The target is a response regulator from Burkholderiales, or possibly one domain of it.

Target sequence: MLRVVIIDGNAISRALLHTVLTEGGHQVIGDSNTSPSNVAKMIGLDPQLVCVDVAYADDGWALVDEIRTALPKAIICMVSGKFEAATIEEGATKHGVHGFIAKPFKGATVMAIIRNAILKVVRKQQAKLDTQDAANGENAGEAPESGAEGDAGQ

Starting minibinder sequence: SNVTADDVEEQAWLAEAIFGIDKDVILDFLRRNLDSDGSDAEVLAELFSEGGRSGFSEDELEVFSTLRRKYRRYAA

Here is the predicted structure of the unmutated complex.
């Protein structure tokens, strides 16, 4: 269960996504349009997942970057009626976006995208641990019998 | 070494989202099994022992492995 906020200028889309997320076992702790004061309020709720549609924002990437900067640990999923490949690549590589949810919402698809976003964060954390272990030499004596299963402490 | 309680709790919430098991149940299980030398698959199968589940995807094993590894560092 993740604590989720929804930021979308379309009230019908917010209500539909709210239902999909709640039925999927997540907790929607707030939803709003894209106005600056409402975005600040959603950030202040300290969510674990932000679902943001930038269609009604004056500057969509500036909105994503505000969220990313203010919530460095949060999972960010962009929402849109359609995603161009270039938008997906830019969001993922330059703006720290973890998932891309297309309208109309299908419950299983939305849950799979969130699951994949979670896995991206886990893999980043795993890589960070591997880098720390390599720099410190902490696993130098552990690997002989357990490294193949991904747990040096076996 | 540099793993904090907040780092462990963050990964536990991700594991709860993936496995559908309360994060505090997962953390208590990891505490009770801290000294186990079993593989991640063997230890994870113990967590699911009531359901008799024995097969896990590579993604599920990655989530569990990362949490178990963080927990061990935090507890050390």
């Amino acid at each position: 269960m993740l604590r989720v906020v929804i930021i979308d200028g379309n009230a019908i889309s917010r209500a539909l996504l709210h239902t999909v997320l709640t039925e999927g076992g997540h907790q929607v702790i707030g939803d709003s349009n894209t106005s600056p004061s409402n975005v600040a309020k959603m950030i202040g709720l300290d969510p674990q997942l932000v679902c943001v549609d930038v269609a009604y924002a004056d500057d969509g990437w500036a909105l994503v970057d505000e969220i990313r900067t203010a919530l460095p640990k949060a999972i960010i999923c962009m929402v849109s009626g359609k995603f161009e490949a270039a938008t997906i690549e830019e969001g993922a590589t330059k703006h720290g976006v973890h998932g891309f949810i297309a309208k109309p919402f299908k419950g299983a698809t939305v849950m799979a995208i969130i699951r994949n976003a979670i896995l991206k964060v886990v893999r980043k954390q795993q890589a960070k641990l591997d880098t720390q272990d390599a720099a410190n030499g902490e696993n130098a004596g552990e690997a002989p019998e357990s490294g193949a299963e991904g747990d040096a402490g076996q | 070494s540099n793993v904090t309680a907040d780092d462990v709790e963050e990964q536990a919430w991700l594991a709860e989202a993936i496995f559908g098991i309360d994060k505090d149940v997962i953390l208590d299980f990891l505490r009770r099994n801290l000294d186990s030398d079993g593989s991640d698959a063997e230890v994870l199968a113990e967590l699911f022992s009531e359901g008799g589940r024995s097969g896990f995807s590579e993604d599920e094993l990655e989530v569990f492995s990362t949490l178990r590894r963080k927990y061990r560092r935090y507890a050390a």

All structures and binding outcomes here are computed predictions, not measurements.

## Candidate 1: I18Q

The binder's I18, in helix 1, rests against the target's R115 and I118. Does the I18Q variant hold on more tightly?

Prediction: Seemingly not; its grip loosens. The model cannot place this variant reliably. A polar amide probably suits the nonpolar surface of I118 poorly.

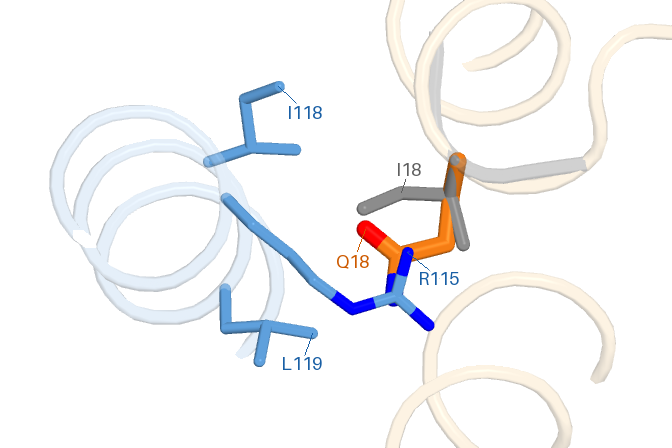
I18Q overlaid on the earlier pose, with the old side chain gray, the new one orange, and target residues R115, I118 and L119 blue. Here and below, any dashes link polar atoms that lie close in one sampled model; the description keeps to bonds found in a majority of the models.

## Candidate 2: V63T

In binder helix 4, V63 lies against the target's V122. Which label fits V63T: beneficial, detrimental or neutral?

Prediction: Strongly detrimental. No dependable pose emerges. Threonine has nearly valine's shape, so the likely trouble is a hydroxyl facing a greasy partner.

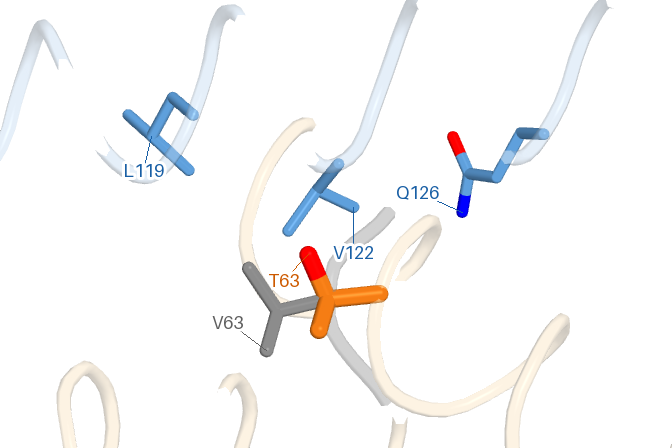
V63T beside target residues L119, V122 and Q126.

## Candidate 3: R73Q

The binder's R73, also in helix 4, touches the target's L129 and forms a salt bridge with D133. Does R73Q enhance binding?

Prediction: No, it greatly reduces binding. The binder's placement becomes uncertain. Shorter and uncharged, glutamine cannot form the salt bridge, which may explain the loss.

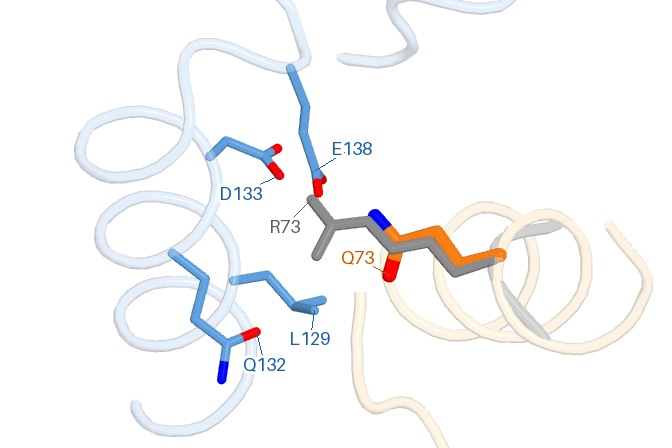
R73Q overlaid on the earlier pose, near target L129, Q132 and D133.

## Candidate 4: T66V

T66 in binder helix 4 contacts the target's V122. Should we expect T66V to leave binding intact, or change it?

Prediction: Change it, for the better. V66 keeps V122 and also meets the target's Q126. Trading a hydroxyl for a methyl probably suits this nonpolar patch, mirroring V63T. This candidate becomes the running best.

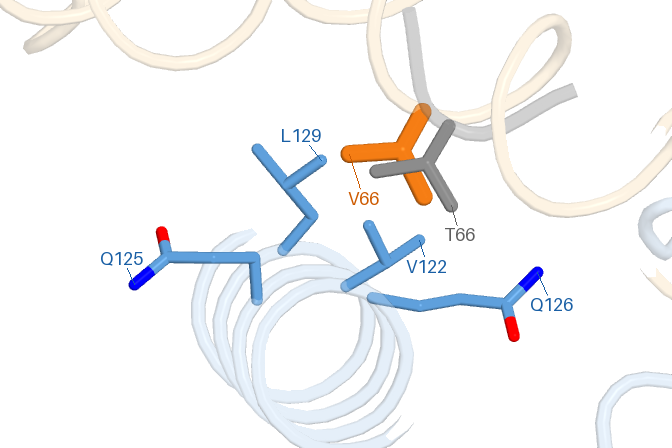
T66V beside target V122, Q125, Q126 and L129.

## Candidate 5: L61F

The binder's L61 sits in helix 4 without any lasting target contact. Does L61F favour binding or disfavour it?

Prediction: Disfavours it. F61 does not engage the target either, so the contacts leave this result unexplained.

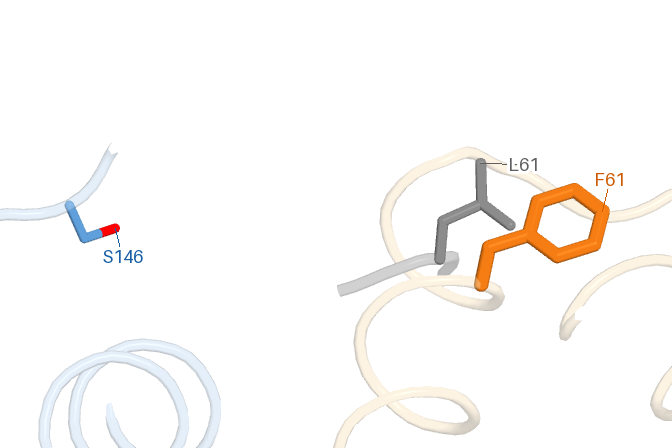
L61F with target residue S146.

## Candidate 6: E10K

E10 in binder helix 1 lies against K73, a target loop residue. Does the E10K variant grip more tightly?

Prediction: Seemingly not; its grip loosens sharply. The model finds no convincing arrangement, plausibly because the new positive charge repels K73.

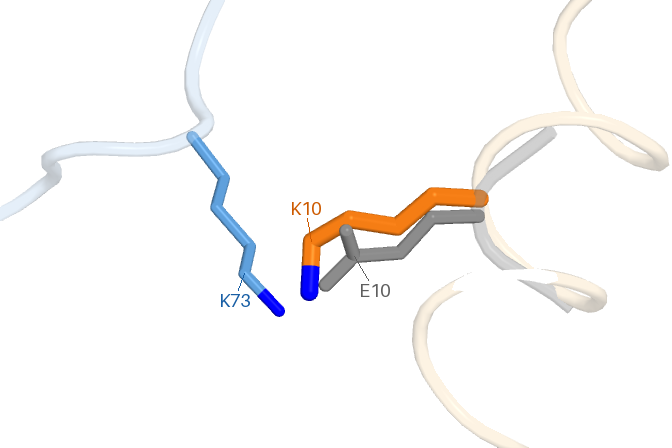
E10K overlaid on the earlier pose, beside target K73.

## Candidate 7: E10Y/K70E

The binder's E10 touches the target's K73, while K70, in helix 4, hydrogen-bonds to Q125 and lies against Q125 and L129. Is E10Y/K70E beneficial, detrimental or neutral?

Prediction: Roughly neutral. Y10 hydrogen-bonds to the backbone of K73 and contacts K73 and V121. E70 retains Q125 but loses L129. A gain may offset a loss, or both replacements may matter little. Neither is kept.

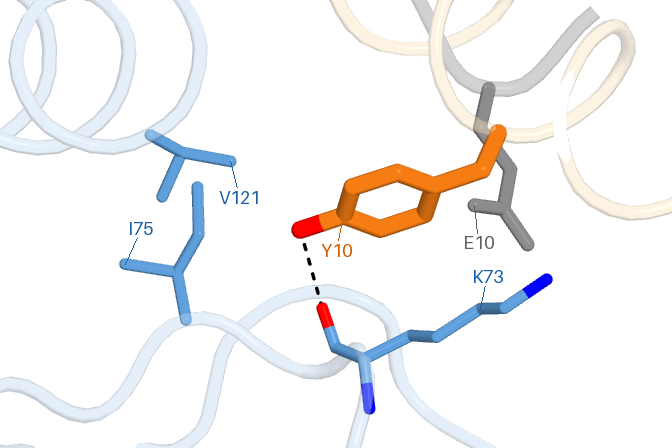
E10Y beside target K73, I75 and V121.

## Candidate 8: E62Y/R69E

In binder helix 4, E62 forms a salt bridge with the target's R123, and R69 pairs with D130 and D133 while leaning on L129. Does E62Y/R69E enhance binding?

Prediction: No, it reduces binding. Y62 settles against V122, R123 and Q126, but E69 has no stable partner. The binder's K70 also stops packing against Q125, and its R73 loses a hydrogen bond to Q132. The lost salt bridges probably outweigh the new packing, though neither replacement can be blamed alone.

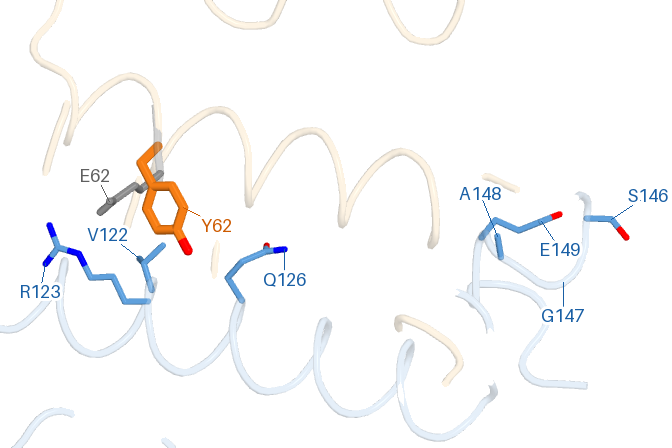
E62Y beside target V122, R123 and Q126.

## Candidate 9: E16R/E62D

E16 in binder helix 1 hydrogen-bonds to the backbone of the target's M1, and E62 pairs with R123. Should E16R/E62D leave binding intact, or change it?

Prediction: Change it, for the worse. R16 only grazes M1, whereas D62 preserves the salt bridge and adds a hydrogen bond to Q126. The lost backbone bond is a plausible cause, but the two effects are not separated.

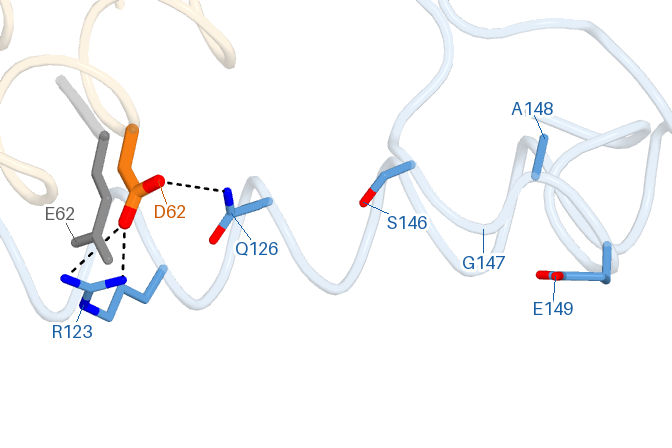
E62D beside target R123 and Q126.

## Candidate 10: R69S

The binder's R69 lies along the target's L129 and reaches D130 and D133. Does R69S favour binding or disfavour it?

Prediction: Strongly disfavours it. S69 scarcely reaches L129, the salt bridges vanish, and the binder's L14 loses contact with the target's V121. Serine seems to lack both the length and the charge needed.

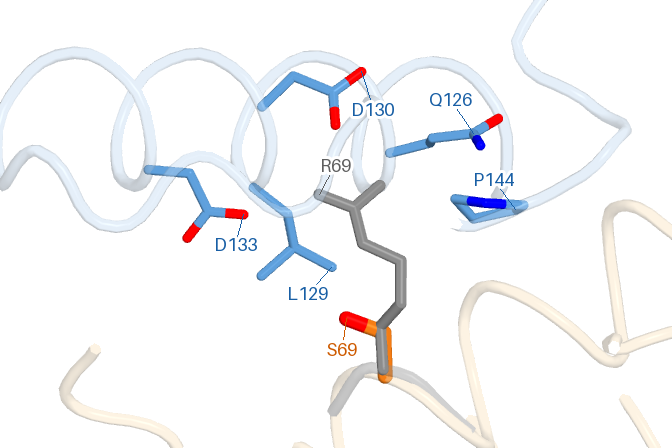
R69S near target L129, D130 and D133.

## Candidate 11: R69L

Leucine now replaces the binder's R69, offering a nonpolar side chain where arginine meets the target's L129, D130 and D133. Does the R69L variant hold on more tightly?

Prediction: Seemingly not; its grip is much weaker. L69 keeps the L129 contact but cannot pair with the aspartates, suggesting that packing alone is insufficient.

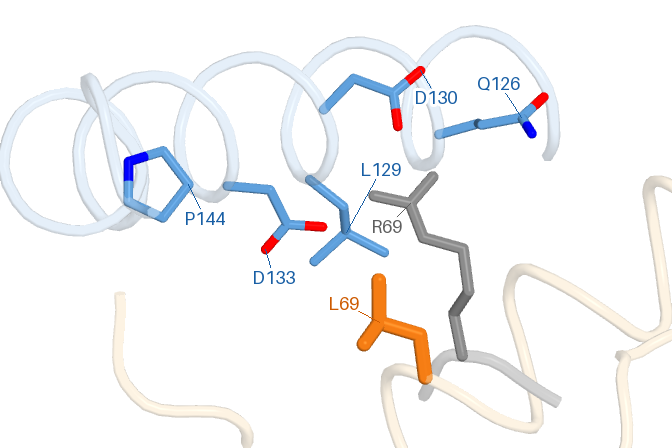
R69L near target L129, D130 and D133.

## Candidate 12: R69Y

Tyrosine brings a ring and a hydroxyl to the site where the binder's R69 engages the target's L129 and both aspartates. Is R69Y beneficial, detrimental or neutral?

Prediction: Strongly detrimental. No trustworthy pose is found. Every replacement tried here removes the positive charge, which is probably what this acidic patch requires.

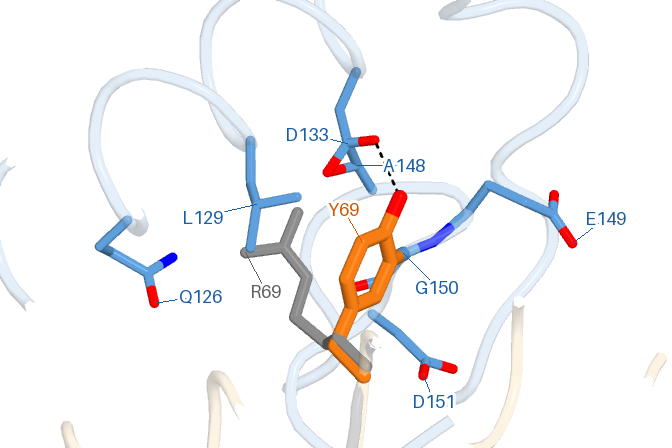
R69Y near target Q126, L129 and D133.

## Candidate 13: E10F

The running best still has E10 against the target's K73. Does E10F enhance binding?

Prediction: Yes, it enhances binding. F10 contacts both K73 and the target's Q48, in another loop. The ring probably covers the nonpolar stems of these side chains better than glutamate does. This candidate becomes the running best, carrying T66V and E10F.

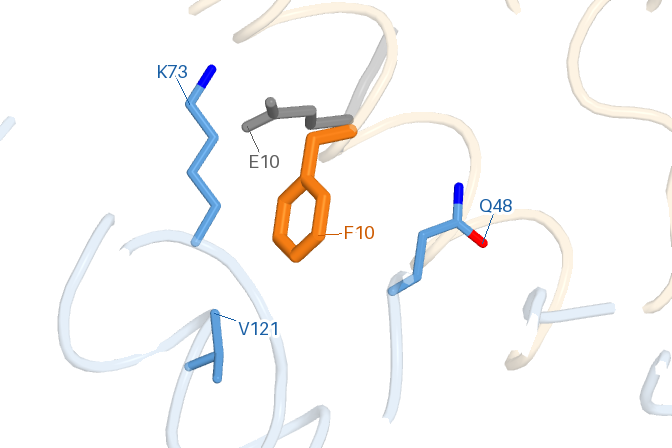
E10F beside target Q48, K73 and V121.

## Candidate 14: D59L

D59 in binder helix 4 touches the target's L119 and forms a salt bridge with R123. Should we expect D59L to leave binding intact, or change it?

Prediction: Change it, much for the worse. L59 meets I118 and L119, and the binder shifts. Its E58 now pairs with R123, F10 reaches V121, and A17 forms a backbone hydrogen bond with M1. However, its D7 loses K73, E16 loses its bond to M1, and I18 leaves R115. The aspartate's salt bridge may help hold the binder in register.

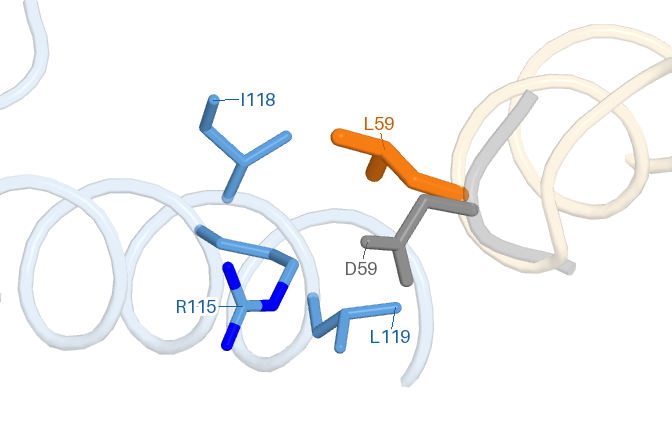
D59L near target R115, I118 and L119, with the old binder overlaid on the new pose.

## Candidate 15: F10Y

The binder's F10 rests against the target's Q48 and K73. Does adding a hydroxyl through F10Y favour binding or disfavour it?

Prediction: Disfavours it. Y10 stays against K73 and hydrogen-bonds to its backbone, but gives up Q48, while the binder's E16 loses its bond to M1. The new hydrogen bond may draw the ring away from a better position.

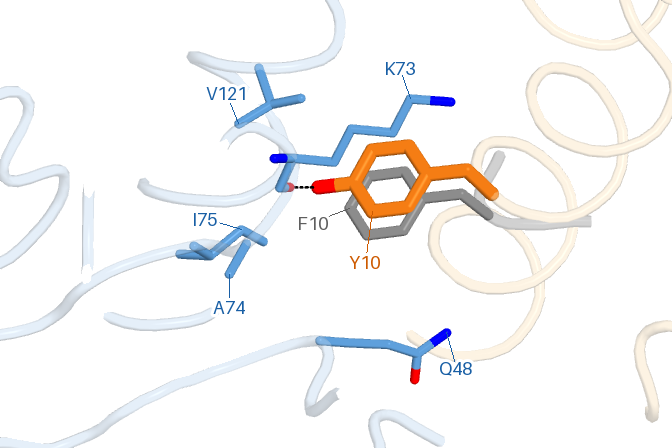
F10Y beside target Q48, K73 and V121.

## Candidate 16: D7A

D7 in binder helix 1 forms a salt bridge with the target's K73. Does the D7A variant grip more tightly?

Prediction: Seemingly not; its grip loosens greatly. A7 merely brushes the target's K73 and Q154. The binder's F10 gains contact with V121 and its Q11 with Q125, but these apparently cannot make up for the missing charge pair.

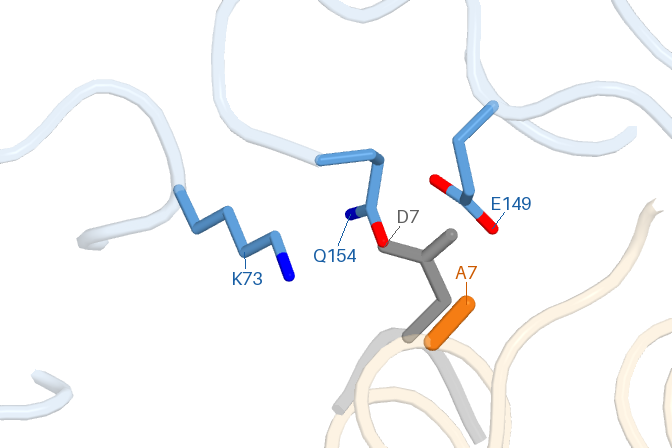
D7A near target K73, E149 and Q154.

## Candidate 17: Q11H/W13S

In binder helix 1, Q11 only skims the target's V122 and Q125, while W13 lies against M1 and Q48. Is Q11H/W13S beneficial, detrimental or neutral?

Prediction: Beneficial. H11 packs against Q125, and S13 hydrogen-bonds to Q48. Elsewhere, the binder's F10, A17 and K70 lose contact with K73, L2 and L129, respectively. A better fit to the two glutamines may outweigh these losses, although neither replacement can be credited alone. This candidate becomes the running best.

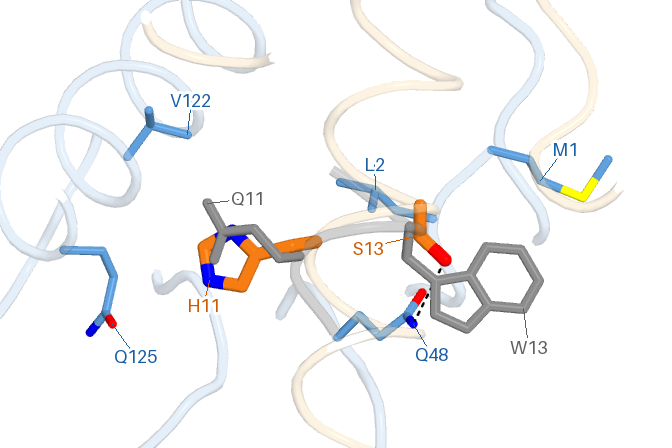
Q11H/W13S near target M1, Q48, V122 and Q125.

## What the predictions favour

The best design overall is candidate 17, carrying E10F/Q11H/W13S/T66V. Its interface is modelled with confidence, and it is predicted to bind far better than the starting design.

Final sequence: SNVTADDVEFHASLAEAIFGIDKDVILDFLRRNLDSDGSDAEVLAELFSEGGRSGFSEDELEVFSVLRRKYRRYAA

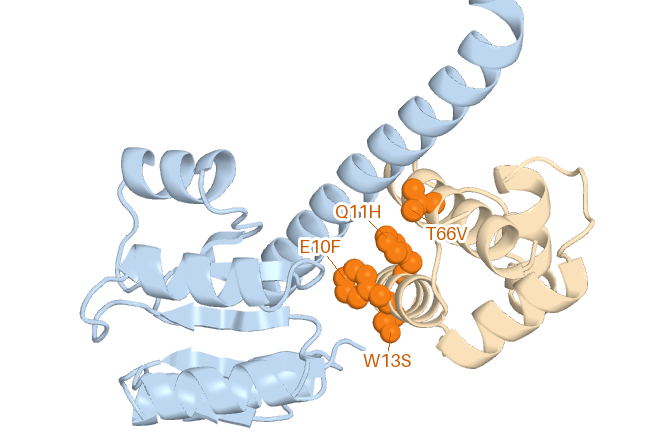
The final complex, with the target pale blue, the binder pale orange, and side chains that differ from the start as orange spheres.

The predictions favour a nonpolar centre against the target's helical surface: binder L14 and I18 on I118, and V63 and V66 on V122. Polar side chains fare worse at 18, 63 and 66, even when similar in shape.

Around that centre, they favour complementary charges. Binder R69 and R73 pair with the target's D130/D133 patch, D59 and E62 with R123, and D7 with K73. Single replacements strongly support keeping the charges at 7, 59, 69 and 73, while position 62 is only tested in pairs.

Near the target's loops, they favour phenylalanine at binder position 10 beside Q48, and, more tentatively, E16 bonded to M1. H11 against Q125 and S13 against Q48 are supported as a pair.

The changes to avoid are lysine at binder position 10, tyrosine in place of F10, phenylalanine at 61, and giving up a salt bridge for nonpolar contact.